# A helical minibinder against a halobacterial output domain

A lone tyrosine stands out at this site, flanked by prolines and aspartates, with a patch of histidine, isoleucine and leucine nearby. It belongs to the target, a halobacterial output domain-containing protein from Natrialbaceae. Every structure here was computed, and so was every verdict on whether a change strengthened, weakened or maintained binding.

Target sequence: MCSNHQTRIEPSEEPSHAIITTVAALANVPADELPPLYDSVDPDALDALFRSSSDRSDLQLSFSYFEHDVTVHREGEIVVTAVNRDASVTCMQSTDER

Starting binder, 83 residues: SFEEEIERLLEKIAPKISKDMSFMLKIVIMRARELGVSEEEIFRHVRKFVSRVLKAESKREMYDLLEELKRELKELAKKAQQQ

Computed backbone of the complex, before any changes:
């Protein structure tokens, strides 16, 4: 029911690209069937923010994208949790950012 | 090759589009080909998309154009699979 998925951004991969591919995989749809990430966050700004803050920040960004909660951590970790809109029950054993 | 010609077309708009848009364009185009849309149809629609992006005045407009391209190629893919 409730689950999160962690993935690590490859050194040569932009966070925006990793977010899109991760959400597509979790939703079990092709990436080209997702809405633009731009509707949720400016992908250029996202990528620049994490590129420029590599020095010393505990930077974390969270937003919703295609019925998933996405959290991007400075050290290249992305945590994605599917949001179940049809269920009123929150998974008590979830390890999501909340 | 098909990939090289697509790259040549996309380079015309590379300074104007984000890396995110470039990434999604490649996925959309390759997916259409996988689903049976002819390369000629793909080129025609991509050339139209490129010319419209060059005239676009905002990121919002460019993403709207991308969504139109996705719809056009999806419709062509549906026809290819029905035949």
């Amino acid at each position: 029911m409730c689950s999160n998925h962690q993935t690590r951004i490859e050194p040569s991969e932009e966070p925006s690209h990793a977010i899109i591919t991760t959400v597509a995989a979790l939703a079990n749809v092709p990436a080209d069937e997702l809405p633009p990430l731009y509707d949720s966050v400016d992908p250029d700004a996202l990528d620049a923010l994490f590129r420029s803050s590599s020095d010393r920040s505990d930077l974390q960004l969270s937003f919703s994208y295609f019925e998933h909660d996405v959290t991007v951590h400075r050290e290249g970790e992305i945590v994605v949790t599917a949001v179940n809109r049809d269920a009123s029950v929150t998974c008590m054993q979830s390890t999501d950012e909340r | 090759s098909f990939e090289e010609e697509i790259e040549r077309l996309l380079e015309k708009i590379a300074p104007k589009i984000s890396k995110d848009m470039s990434f999604m364009l490649k996925i959309v185009i390759m997916r259409a080909r996988e689903l049976g849309v002819s390369e000629e149809e793909i080129f025609r629609h991509v050339r139209k998309f490129v010319s419209r992006v060059l005239k676009a005045e905002s990121k919002r407009e460019m993403y709207d154009l991308l969504e139109e391209l996705k719809r056009e190629l999806k419709e062509l893919a549906k026809k290819a699979q029905q035949q």

The binder presented helices 2 and 4 to the target. Helix 2 ran past target His17, Ile20 and Asp32, while helix 4 lay across the tyrosine, Tyr38, and the acidic residues around it. Each trial made replacements in the reference, meaning the best design so far, and was compared with it.

## Helix 4, from target Asp32 to Asp44

The first trial combined K70R and K74H in helix 4, and predicted affinity was lower. Binder Lys70 had rested against target Asp32 and donated hydrogen bonds to the backbone of Asp32 and Leu34. Arginine kept the charge but only grazed Asp32, and binder Glu67 lost its contact with target Pro36. Position 74 made no lasting contact as either residue. The broad guanidinium may have fitted the backbone poorly, although the two replacements were not tested separately.

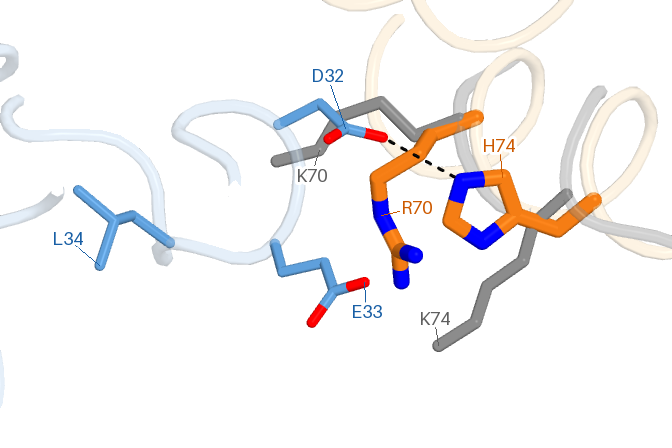
K70R and K74H near target Asp32, Glu33 and Leu34, with old side chains in gray, new ones in orange and target residues in blue. Dashes in these pictures mark polar contacts in a single prediction; only those that persist from model to model count as bonds in the text.

K59A, also in helix 4, was predicted to be damaging. Binder Lys59 had lain against target Tyr38 and formed salt bridges with Asp42 and Asp44. Alanine still touched the tyrosine, so the missing charge pairing was the likely cost.

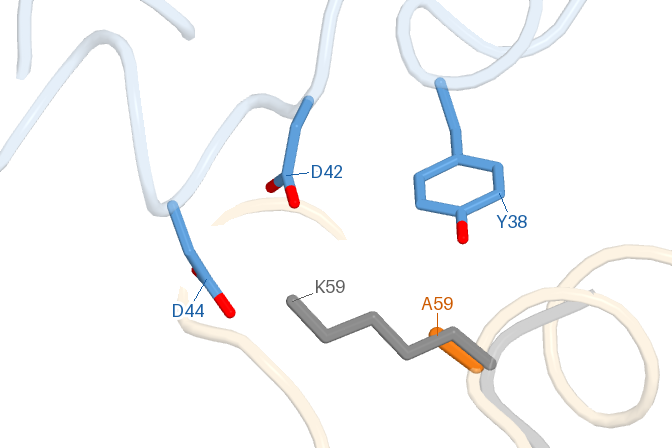
K59A with target Tyr38, Asp42 and Asp44.

With K70L, the binder was far less likely to bind, by the model. No reliable binding arrangement emerged, so there were no new contacts to inspect. Leucine's side chain cannot donate hydrogen bonds, and presumably could not replace lysine at the backbone of target Asp32 and Leu34.

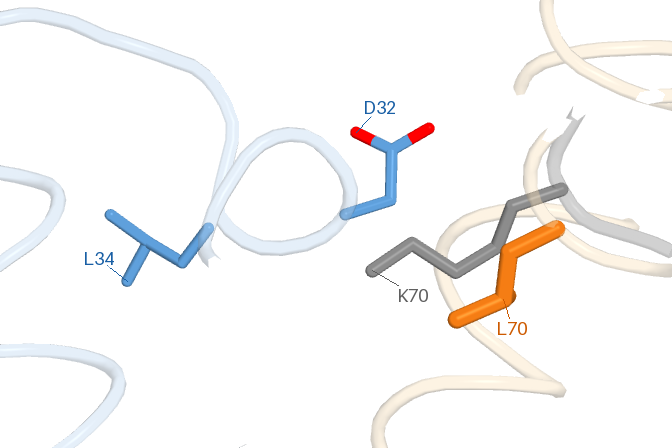
K70L, laid onto the earlier design's pose, beside target Asp32 and Leu34.

K59S gave lower predicted affinity. Like alanine, serine retained target Tyr38 and lost the salt bridges. A short, neutral hydroxyl was apparently no substitute for a charge that could reach the aspartates.

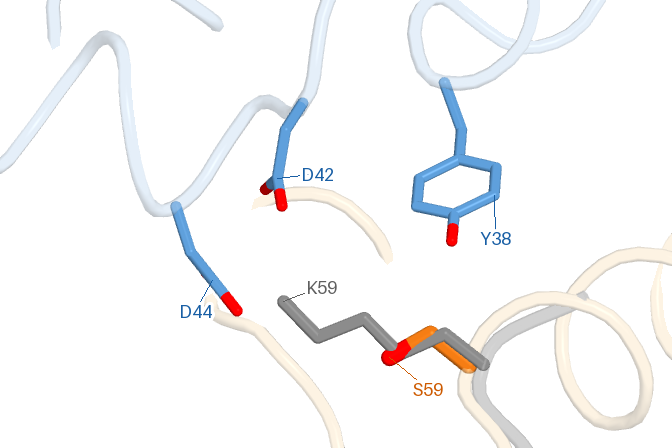
K59S with target Tyr38, Asp42 and Asp44.

K59L was predicted to be severely damaging. Again the contact with target Tyr38 survived and the salt bridges disappeared. The contacts did not show why leucine fared so poorly, though branched, nonpolar bulk beside carboxylates could hinder their hydration.

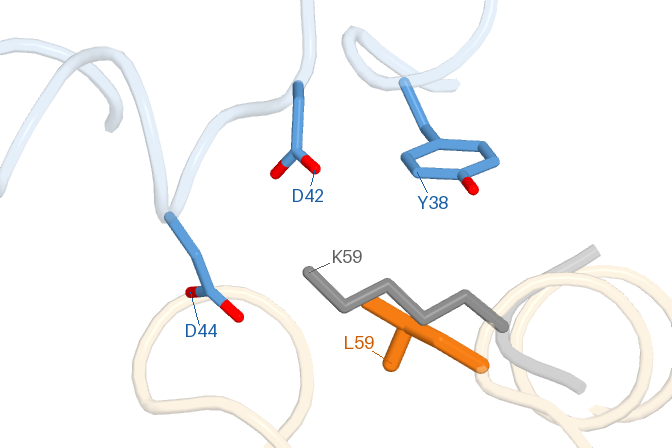
K59L with target Tyr38, Asp42 and Asp44.

After Y63E, one turn along helix 4, predicted affinity was much lower. The ring of binder Tyr63 had nestled against target Pro36 and Tyr38, and the variant could not be placed with confidence. Glutamate removed an aromatic surface and brought negative charge to an acidic region, and either could have mattered.

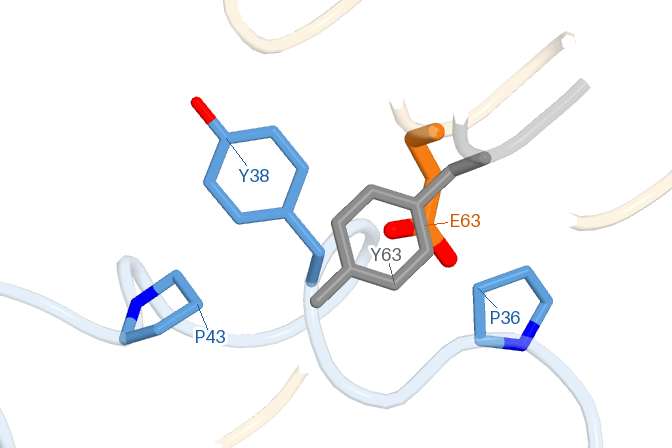
Y63E near target Pro36, Tyr38 and Pro43.

## Helix 2 and the adjoining loop

D20K, in helix 2, made the binder much less likely to bind, by the model. Binder Asp20 had touched target Pro43, whereas the lysine variant yielded no dependable complex. Positive charge might seem a natural match for an acidic target, but this position lay near target Leu37 and Pro43, where an ammonium group may have been hard to accommodate.

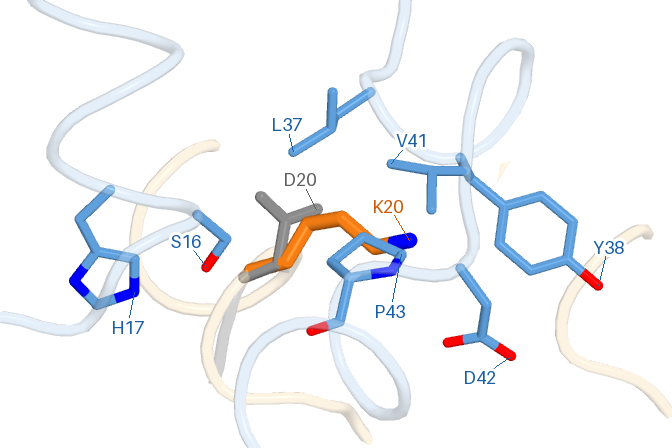
D20K, laid onto the earlier design's pose, among target Ser16, His17, Leu37, Tyr38 and Pro43.

Further along the helix, R31K lowered predicted affinity. Binder Arg31 had lain against target Pro30 and Asp32, which lysine merely brushed. Binder Ile27 also lost target Ala31, while binder Met24 gained target Asp32. Since the charge was unchanged, arginine's reach and flat end probably accounted for the difference.

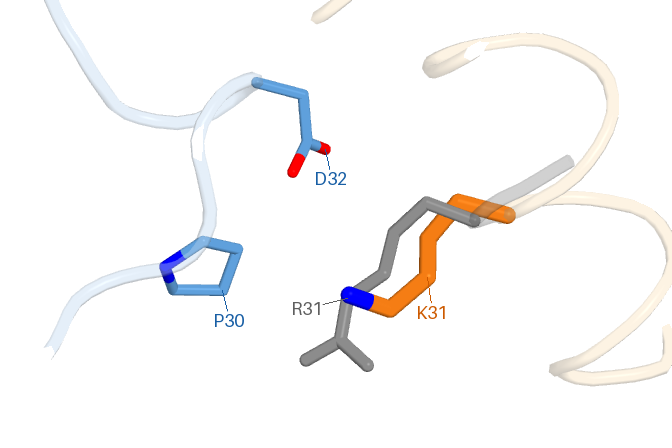
R31K beside target Pro30 and Asp32.

F23T was predicted to be highly damaging. Binder Phe23 had spanned target His17, Ile20 and Thr21, and threonine reached only His17. The contact with target Ala31 passed from binder Ile27 to Met24, and binder Lys19 no longer sat near the like charge of target Arg51. The small side chain seemingly left too much of the helical patch uncovered.

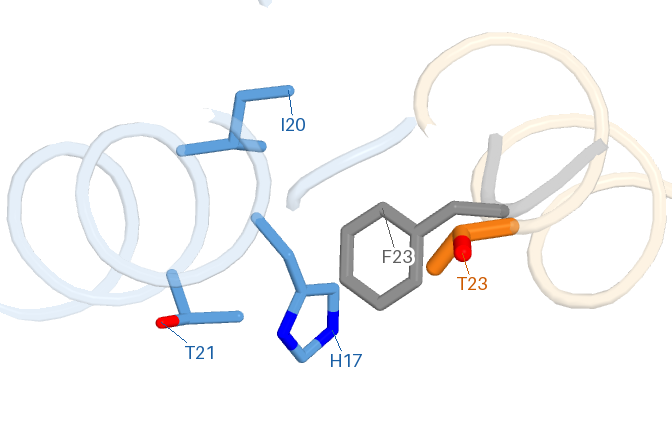
F23T facing target His17, Ile20 and Thr21.

## Side chains at the margins of the site

K70A, back in helix 4, gave far lower predicted affinity. Alanine made no hydrogen bonds to the target backbone and scarcely reached Asp32, while binder Glu67 now lay close to the like-charged target Asp39. This supported the idea that lysine anchored this edge of the interface.

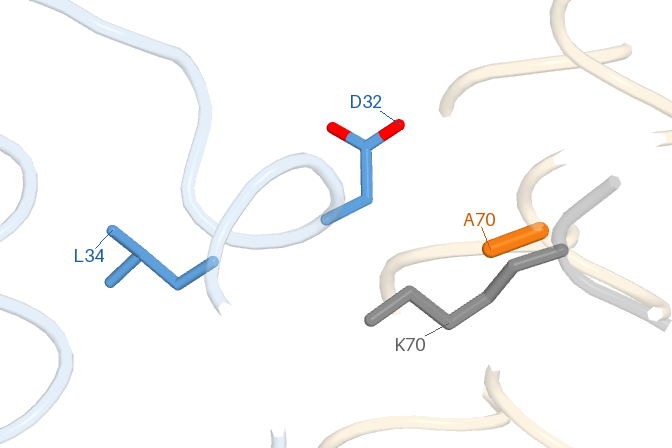
K70A beside target Asp32 and Leu34.

Pairing K19N with F23T in helix 2 left a binder far less likely to bind, by the model. Binder Lys19 had formed a salt bridge with target Glu14; asparagine made only glancing contact with Glu14, Asp44 and Asp47. Threonine again touched just target His17. Because F23T alone had already caused a large predicted loss, the effect of K19N remained unclear.

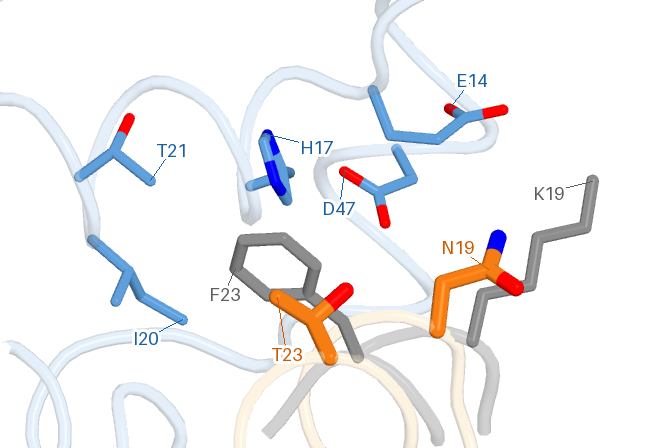
K19N and F23T with target Glu14, His17, Ile20, Thr21 and Asp47.

S18D together with F23L was predicted to be very damaging. Binder Ser18, in the loop before helix 2, had lightly touched target Asp44, and the double variant had no trustworthy placement. Aspartate may have repelled Asp44, and leucine may have covered less of the target than phenylalanine, but this trial could not apportion the loss.

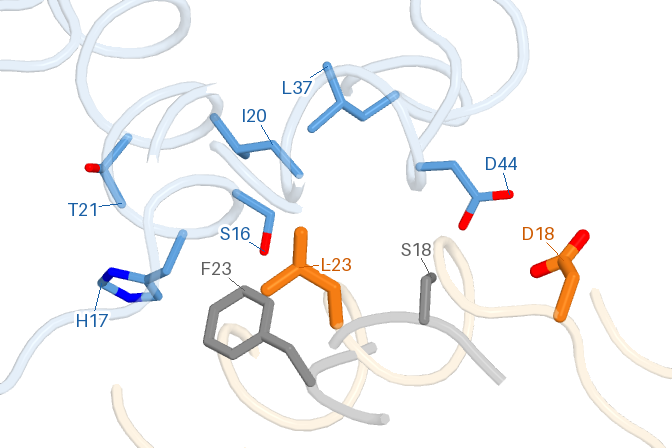
S18D and F23L with target Ser16, His17, Ile20, Thr21, Leu37 and Asp44.

## Helices 1 and 3

E3P in helix 1 and E40R in helix 3, made together, were predicted to be advantageous. Neither position held a persistent contact with the target before or after. At the interface, binder Met24 took over from Val28 in touching target Asp32, which hardly explained the gain. A more positive binder might suit this acidic target, but that remained conjecture, and neither replacement could be credited alone. Both were carried forward in the new reference.

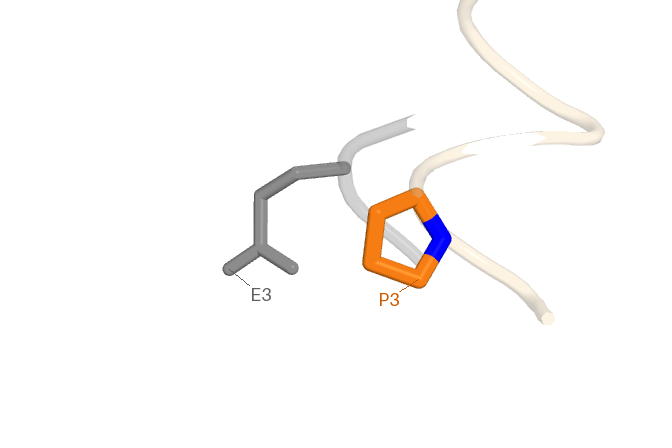
E3P, with no target residue close enough to be drawn.

## The loops around target Glu14 and Leu34

K19R was predicted to be tolerated, leaving affinity about the same, and was not kept. Arginine preserved both the salt bridge to target Glu14 and the proximity to target Arg51. Either long, basic side chain appeared to serve here.

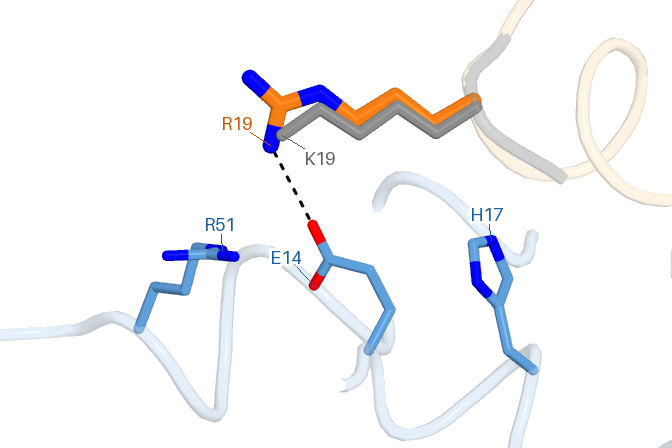
K19R with target Glu14, His17 and Arg51.

With K70F, predicted affinity was much lower, and the position of the binder on the target became uncertain. Like leucine and alanine, phenylalanine had no side-chain donor for the backbone of target Asp32 and Leu34. Nonpolar side chains fared badly here whether small or large.

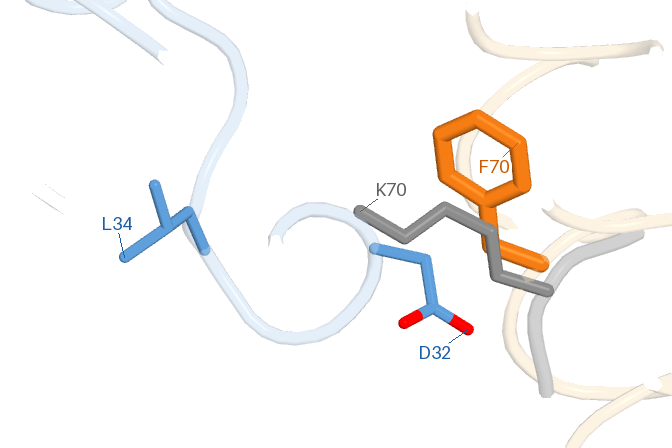
K70F, laid onto the earlier design's pose, beside target Asp32 and Leu34.

## The patch around target Ile20

D20F made the binder more likely to bind, by the model. Where binder Asp20 had met only target Pro43, phenylalanine settled among Ser16, His17, Ile20, Leu37 and Pro43. Binder Ser18 gained a hydrogen bond to target Asp44, and binder Lys19 was no longer near target Arg51. Binder Ile27 replaced Met24 against target Asp32, and binder Tyr63 lost target Pro36.

The ring probably filled a largely nonpolar hollow that aspartate had left open. That reading also fitted the D20K result, since lysine, too, would have brought a charge into the hollow. This design became the reference.

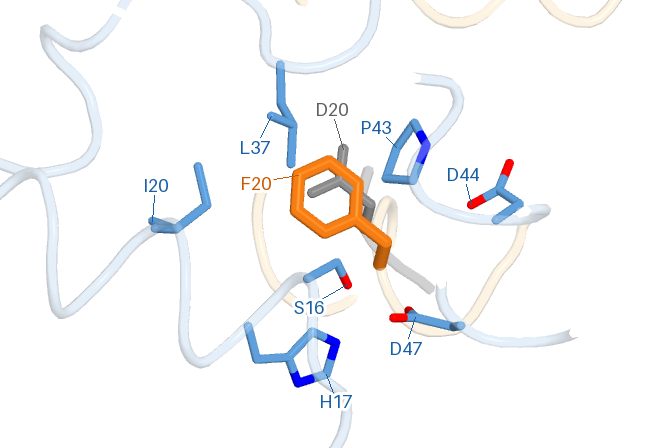
D20F among target Ser16, His17, Ile20, Leu37, Pro43, Asp44 and Asp47.

F23L, now on its own, gave lower predicted affinity. In this reference binder Phe23 touched target His17 and Ile20, and leucine kept only His17. As with threonine, the smaller side chain lost Ile20, suggesting that hydrophobicity without the ring's reach was insufficient.

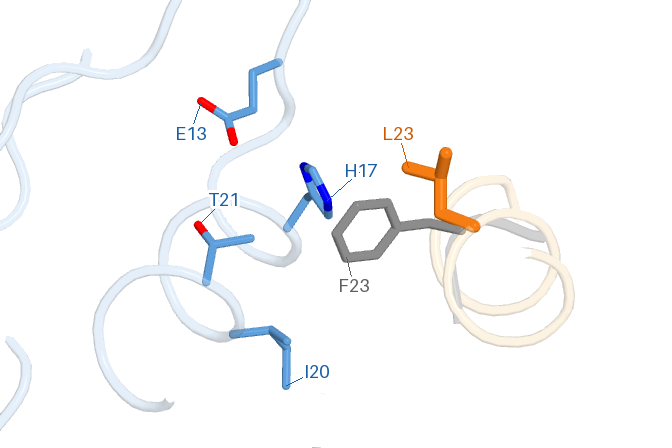
F23L with target Glu13, His17, Ile20 and Thr21.

## The interface as a whole

The best design carried E3P, D20F and E40R. Its predicted affinity was far higher than that of the starting binder, and its interface was modelled with confidence.

Final sequence: SFPEEIERLLEKIAPKISKFMSFMLKIVIMRARELGVSEREIFRHVRKFVSRVLKAESKREMYDLLEELKRELKELAKKAQQQ

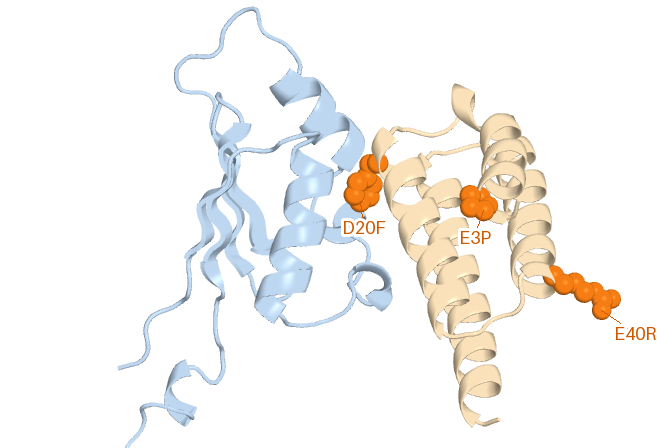
The whole final complex, with the target in pale blue, the binder in pale orange and side chains that differ from the start as orange spheres.

On binder helix 2, the predictions favored phenylalanine at both 20 and 23, together covering target His17 and Ile20, with Phe20 extending to Leu37 and Pro43. On helix 4, they favored keeping Tyr63, which in the final model lay against target Tyr38 and hydrogen-bonded to Asp44.

Around these rings, they favored precisely placed basic residues on the binder: Lys59 for target Asp42 and Asp44, Lys70 for the backbone of target Leu34, and Arg31 for target Pro30 and Asp32. Binder position 19 accepted lysine or arginine opposite target Glu14.

The replacements to avoid, by these predictions, were neutral residues at binder 59, nonpolar ones at 70, smaller ones at 23, glutamate at 63, and lysine at 20 or 31. Acidic as the target was, the modelled interface needed an aromatic centre, with positive charges where they could reach a partner.